# Substitutions in a minibinder against a SnoaL-like protein

The target is a SnoaL-like protein from Actinomycetes: MDKLLDFDRRLSGLVAKPAGWDDEFRQLVSSGFTRRSWDPETPVRGVDEVVEEIEAGPGRPVRVSAEHGWLHSKLGVVTTTCTWDGISDDDDVQVVRVYTRYTETWRCEYWQETRAHRPAV

The starting minibinder has 71 residues: EEEEFEEEEFEFFFEFQMFIPFLFKKLKHVESIQEFFWHFERLMPRMSPEFRPMFEDVARTIIRLYFRKRQ

Modelled complex:
């Protein structure tokens, strides 16, 4: 469990663009990796599109809370609650990442972001 | 048993933290992707239409990876 959570923290930290982040991102995800953003109008993106989005982005860290992980067979799932600049005032974003285990490492297969609760209007 | 707790389970599925353990529990008991979606379809009408596609995408991903890795 702790190794899975450490991998998720490592992967999520790459959006802050530390040195070598793009090569590391490609090592931490599978070739079939996809990401769905919280905005339903944004299409699902693959590895290359996600790298381009991070490269174009501000390089701001995401504040993470409420980490939970589940292991079943070679599957790992991590859920986090994140505060993400530019989404909304105080609303949290729920992030789900699905991993598969390879020997002593993990690869992220899927990354989904959704709103944790509906915004007050 | 499973049918009589539908409303309480539906409330548990407003958050992914309760949805994921439910999926893993069901994966232990189903033999096929089709059987899993039979169970999942009973829950779909009770989910908010805004979040339903997101929960479905997570479920499809986990199920496909689970059955692929088992083989």
């Amino acid at each position: 469990m702790d190794k899975l959570l450490d991998f998720d923290r490592r992967l999520s930290g790459l959006v802050a663009k530390p040195a070598g982040w793009d090569d590391e991102f490609r090592q931490l995800v599978s070739s079939g990796f996809t990401r769905r953003s919280w905005d339903p109008e944004t299409p699902v993106r693959g590895v290359d599109e996600v790298v381009e989005e991070i490269e174009a982005g501000p390089g701001r860290p995401v504040r993470v809370s409420a980490e939970h992980g589940w292991l079943h067979s070679k599957l790992g799932v991590v859920t986090t609650t994140c505060t993400w600049d530019g989404i909304s005032d105080d609303d949290d974003v729920q992030v789900v990442r699905v991993y598969t285990r390879y020997t002593e490492t993990w690869r992220c297969e899927y990354w989904q972001e959704t709103r944790a609760h509906r915004p007050a209007v | 048993e499973e049918e009589e707790f539908e409303e309480e389970e539906f409330e548990f599925f407003f958050e992914f933290q309760m949805f994921i353990p439910f999926l893993f529990k069901k994966l232990k008991h189903v033999e096929s992707i089709q059987e899993f979606f039979w169970h999942f379809e009973r829950l779909m009408p009770r989910m908010s239409p805004e979040f339903r596609p997101m929960f479905e995408d997570v479920a499809r991903t986990i199920i496909r990876l689970y059955f692929r890795k088992r083989q």

The site is a face of the target's β-sheet. Binder helix 2 lies against target H68, W70, H72 and V77, while helix 4 crosses target L75, V96 and V98 and reaches the polar R36, E109 and Q112. All structures and binding effects described here are computed, not measured.

## F51->L + L65->I

This mutant is predicted to bind about as well as the starting design, which remains the parent sequence. Binder position 51 only grazes the target with either side chain. Isoleucine at 65 loses target T100 but keeps L75 and E109, so a similar aliphatic group seems adequate.

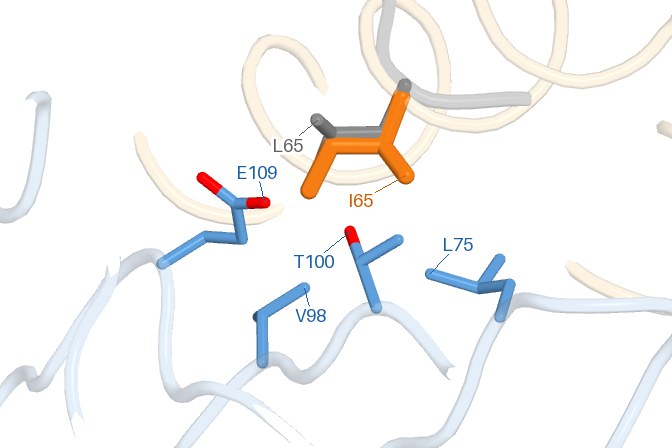
L65->I beside target L75, T100 and E109, with the old side chain gray, the new one orange and target residues blue. Here and below, any dashes link polar atoms that lie close in one sampled model; the text counts only contacts that most of the models share.

## F12->L + F13->E

The predicted call here is enhanced binding, and the pair enters the parent sequence. Neither phenylalanine has a steady partner, whereas binder L12 rests against target Q94 and E13 hydrogen-bonds to target T81. Binder E9 and E50 also reach the target's C-terminal loop. Smaller or polar groups may fit this polar edge better, though the credit cannot be divided.

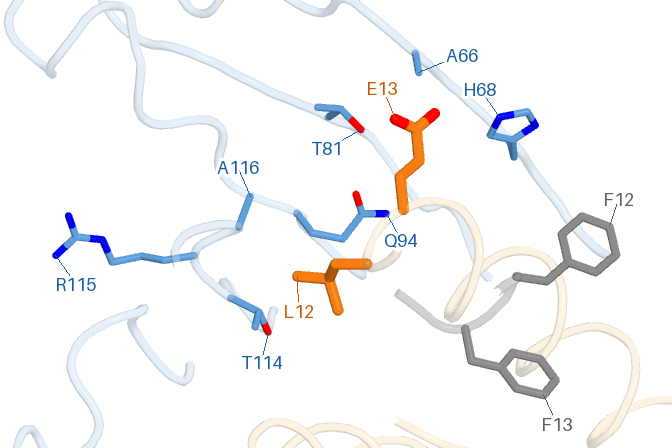
F12->L + F13->E near target T81, Q94 and T114, with the old binder laid onto the new pose.

## P21->D + V58->E

Swapping in these acids is expected to leave a far weaker binder, so the parent sequence stands. In the parent, binder P21 touches target W70 and V58 sits on target V96; the mutant cannot be placed reliably. Burying a carboxylate against valine is a plausible cost, but this pair alone cannot establish that.

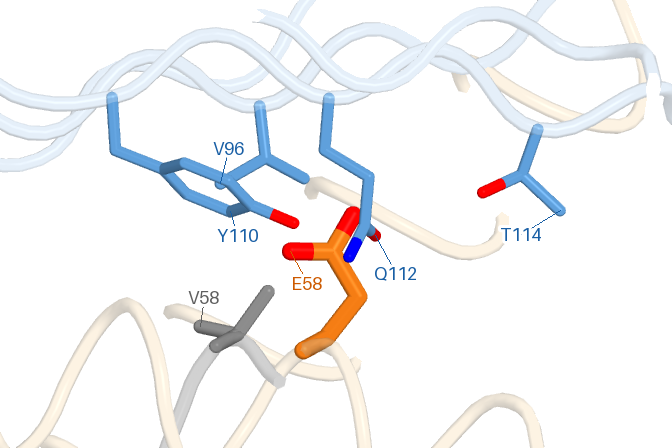
V58->E laid onto the earlier pose, near target V96, Y110 and Q112.

## E13->R + Q17->T

This pair probably impairs binding and is dropped. Binder R13 loses the hydrogen bond to target T81. T17 still touches target H68 and W70 but no longer hydrogen-bonds to the histidine, perhaps because threonine is too short. Binder E9 and E50 also release the target's C-terminal loop.

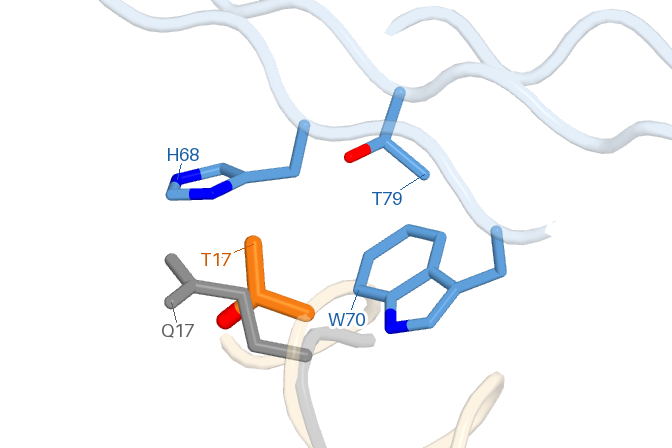
Q17->T beside target H68, W70 and T79.

## F24->I + R68->T

The mutant is modelled as a worse binder than the parent sequence and is set aside. Binder F24 spans target W70, L71, H72 and V77, whereas isoleucine reaches only W70 and H72. Binder T68 also gives up arginine's salt bridge to target E109. Either loss could matter.

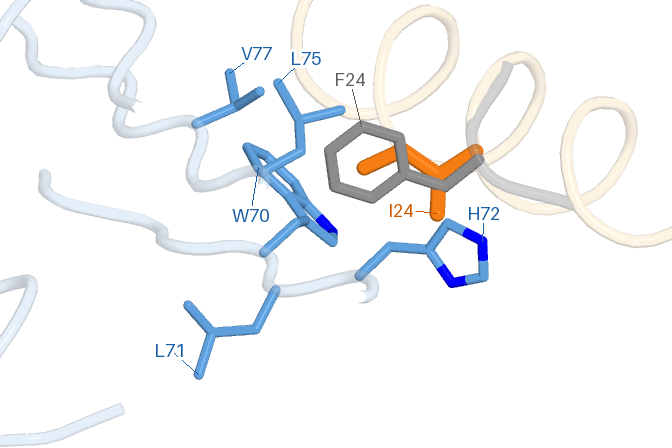
F24->I among target W70, L71, H72 and V77.

## F5->W

The prediction is essentially no change in binding, and the parent sequence keeps F5. That phenylalanine only brushes target A120. Tryptophan settles against target R118, but binder E9 and E50 lose their contacts with the same loop, which may cancel the gain.

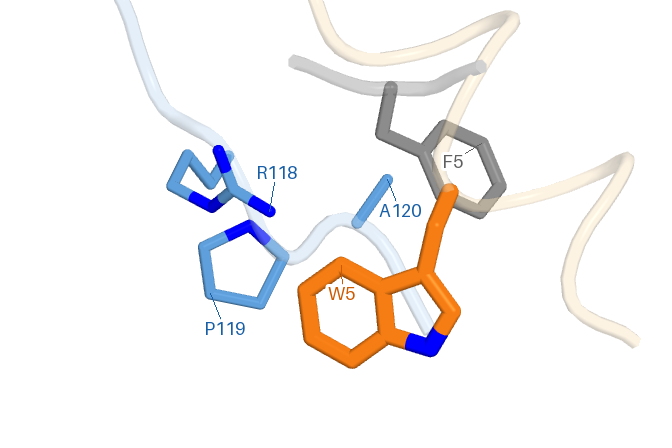
F5->W beside target R118, P119 and A120.

## M54->H + D57->R

These substitutions are expected to give a stronger binder, and both join the parent sequence. Binder H54 keeps the backbone hydrogen bond to target Q112 and the contact with T114, though it no longer packs against Q112. Binder R57 lies along target R36, replacing a salt bridge with neighbouring positive charges. The contacts do not explain the improvement.

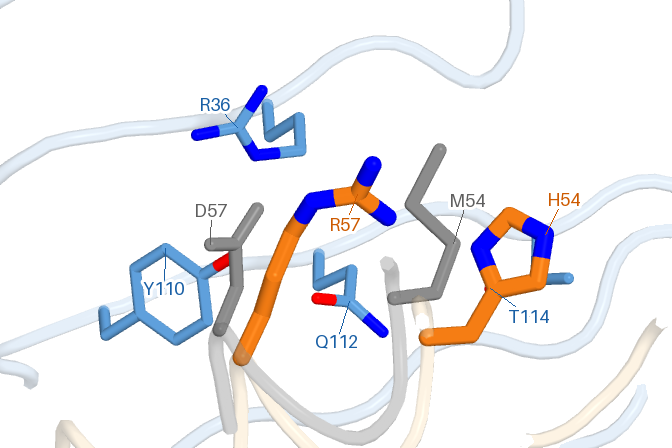
M54->H + D57->R near target R36, Q112 and T114.

## V58->A + L65->S

By prediction, this pair severely impairs binding, and it is discarded. In the parent sequence, binder V58 covers target V96, and L65 lies against target L75, T100 and E109. The mutant has no dependable bound arrangement. Shrinking both side chains presumably strips too much hydrophobic surface from helix 4.

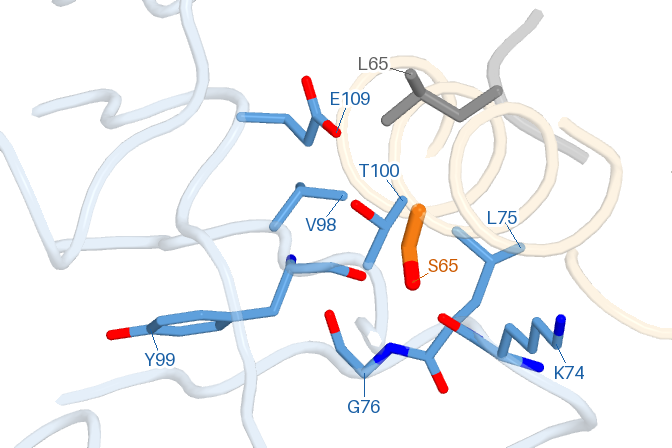
L65->S laid onto the earlier pose, near target L75, T100 and E109.

## E8->D + L12->I

This mutant is computed to be about as good as the parent sequence, which stays. Binder position 8 loses only a glancing contact with target R118. I12 retains target Q94 and A116 while dropping T114 and R115, suggesting some latitude in shape here.

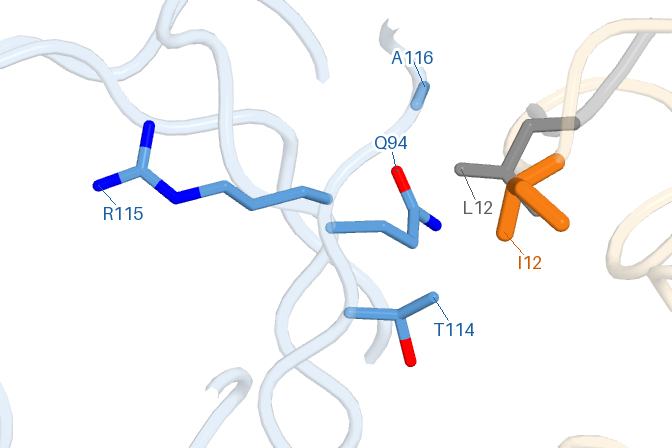
L12->I beside target Q94, T114, R115 and A116.

## Q17->T + P21->L

The predicted call is greatly reduced binding, and neither substitution is kept. Binder T17 again lacks the hydrogen bond to target H68 and now touches only W70, which binder L21 scarcely reaches. The repeated setback with threonine suggests that glutamine matters, although Q17->T is never tested alone.

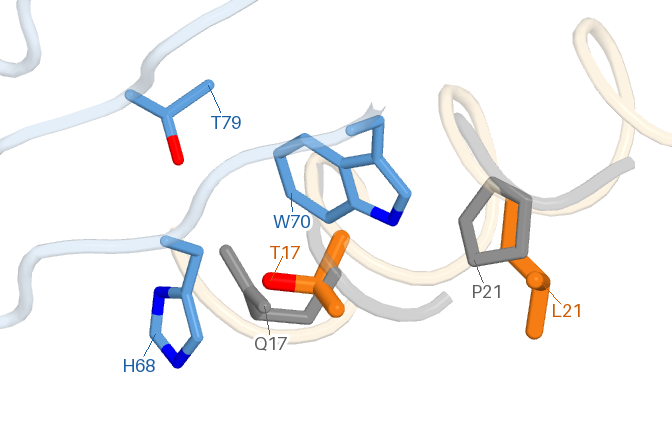
Q17->T + P21->L near target H68, W70 and T79.

## R57->W + T61->L

Swapping in this pair is expected to weaken the binder, so the parent sequence is unchanged. Binder W57 still meets target R36, and L61 still meets target V98 and Y110. Elsewhere, binder R68 loses its salt bridge, and at target Q94 a backbone hydrogen bond involving binder E13 replaces L12's packing. The extra bulk may shift how the binder sits.

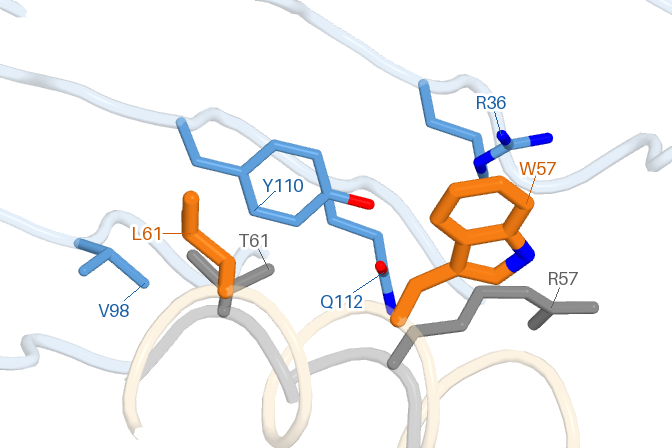
R57->W + T61->L beside target R36, V98 and Y110.

## F24->I + L27->Q

The modelling indicates that this pair greatly impairs binding, and it is dropped. Binder F24 and L27 both lean on target H72 in the parent sequence, but the mutant finds no reliable placement. Removing the ring while making its neighbour polar probably undermines this end of helix 2's interface.

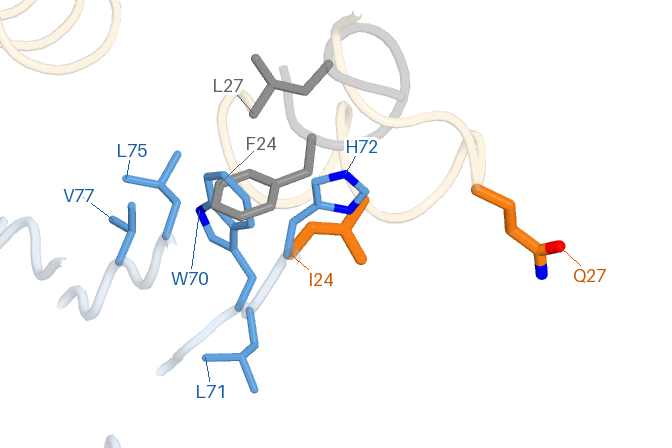
F24->I + L27->Q near target W70, H72 and V77.

## E9->Q + F24->D

This mutant is predicted to be a far worse binder than the parent sequence and is not kept. Its position on the target is uncertain. Binder E9 only skims target A116 in the parent, so suspicion falls on position 24, where a small acid replaces a ring facing target W70 and V77.

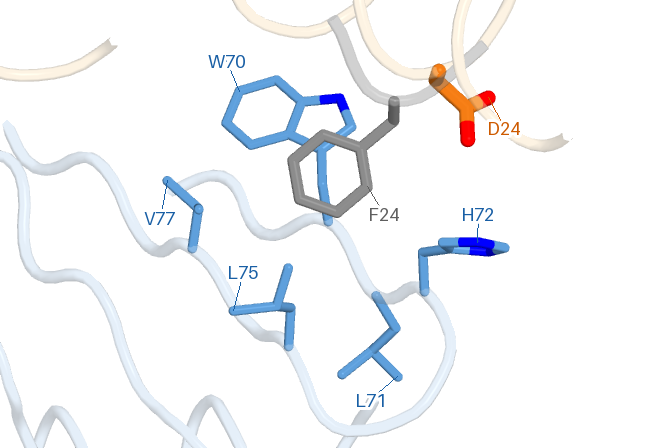
F24->D laid onto the earlier pose, among target W70, H72 and V77.

## L12->F + E13->K

The computed effect on binding is negligible, and the parent sequence stays. Binder F12 keeps target T114, loses Q94 and R115, and makes a main-chain hydrogen bond with A116. Binder K13 keeps target Q94 but loses the bond to T81, while binder E11 gains one to target H117. The T81 bond thus appears dispensable, or at least replaceable.

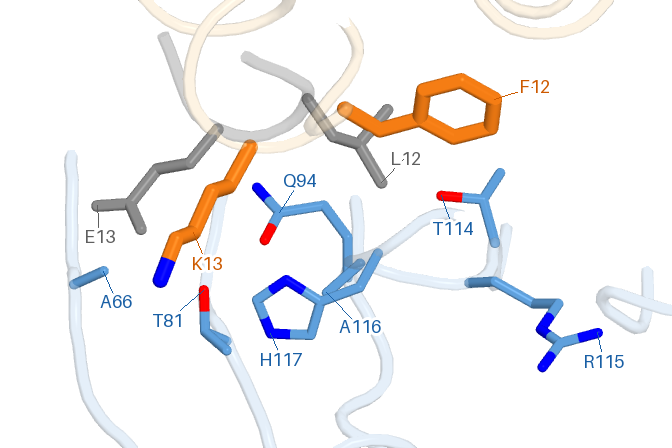
L12->F + E13->K near target T81, Q94, T114 and A116.

## P21->D

On its own, aspartate is expected to make a stronger binder, and it enters the parent sequence. It has less contact with target W70 than proline, and binder L27 leaves target H72. However, binder F16, I20 and F24 gain target T114, V77 and L75, respectively. Replacing a helical proline with a small polar residue may let helix 2 seat better. Although the background has changed, this points to V58->E as the problem in the earlier pair.

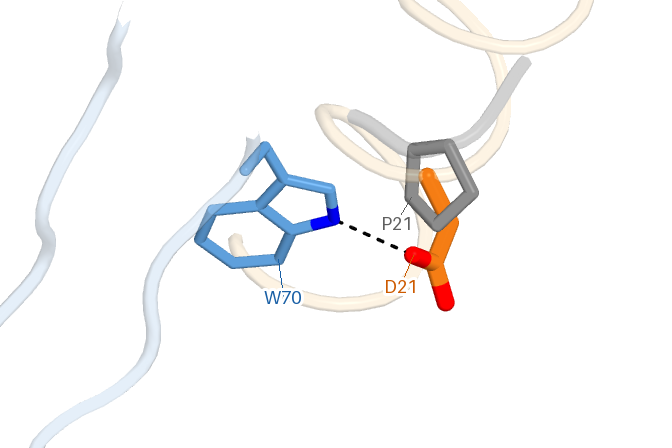
P21->D beside target W70.

## V58->I + K69->L

This pair is predicted to improve binding and is carried forward. Binder I58 keeps target V96 and extends to Q112. Binder K69 has no persistent partner in the parent sequence, whereas leucine nestles against target K74, L75 and T100. Both plausibly add useful nonpolar packing, but neither is tested alone.

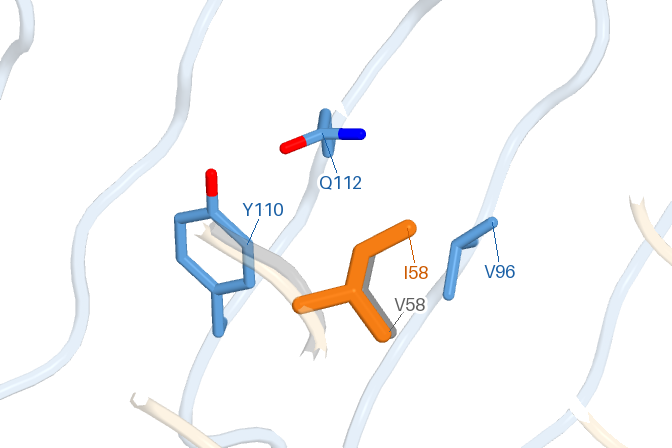
V58->I near target V96, Y110 and Q112.

## I20->L + I62->F

The mutant is modelled as a worse binder than the parent sequence, which is retained. Binder L20 adds target T79 to W70 and V77, while F62 keeps target V77 but trades V98 for L75. Despite other gains, binder T61 loses target V98 and F24 loses target L75, so the new ring may crowd its neighbours.

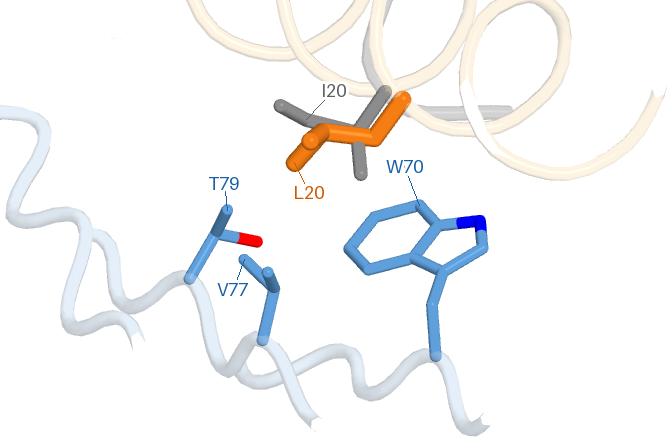
I20->L beside target W70, V77 and T79.

## The resulting design

The best design carries F12->L + F13->E + P21->D + M54->H + D57->R + V58->I + K69->L. It is predicted to bind far better than the start, with a confidently modelled interface.

Its sequence is: EEEEFEEEEFELEFEFQMFIDFLFKKLKHVESIQEFFWHFERLMPRMSPEFRPHFERIARTIIRLYFRLRQ

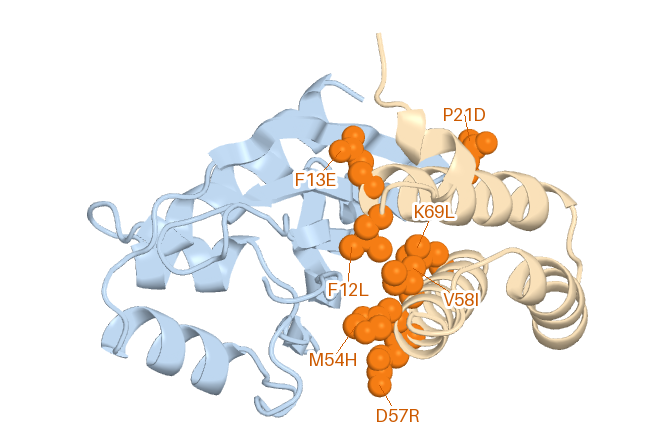
The final complex, with the target pale blue, the binder pale orange and the substituted side chains as orange spheres.

## What this target wants

The predictions favor hydrophobic packing from both helices across the sheet. On binder helix 2, that means F16, I20 and especially an aromatic ring at 24 against target W70, H72 and V77. On helix 4, they favor medium aliphatic side chains at 58, 62, 65 and 69, covering target L75, V96, V98 and T100, with a compact threonine at 61.

Around this core, they favor binder Q17 reaching target H68, aspartate over proline at 21, and the pairs L12 with E13 and H54 with R57. Binder R68's salt bridge to target E109 may help, while binder positions 5, 8, 12 and 51 tolerate the later or conservative alternatives tried.

The changes to avoid, inferred from paired substitutions, are losing the ring at 24, shortening Q17, putting an acid at 58, shrinking 58 and 65, and adding bulk at 61 or 62.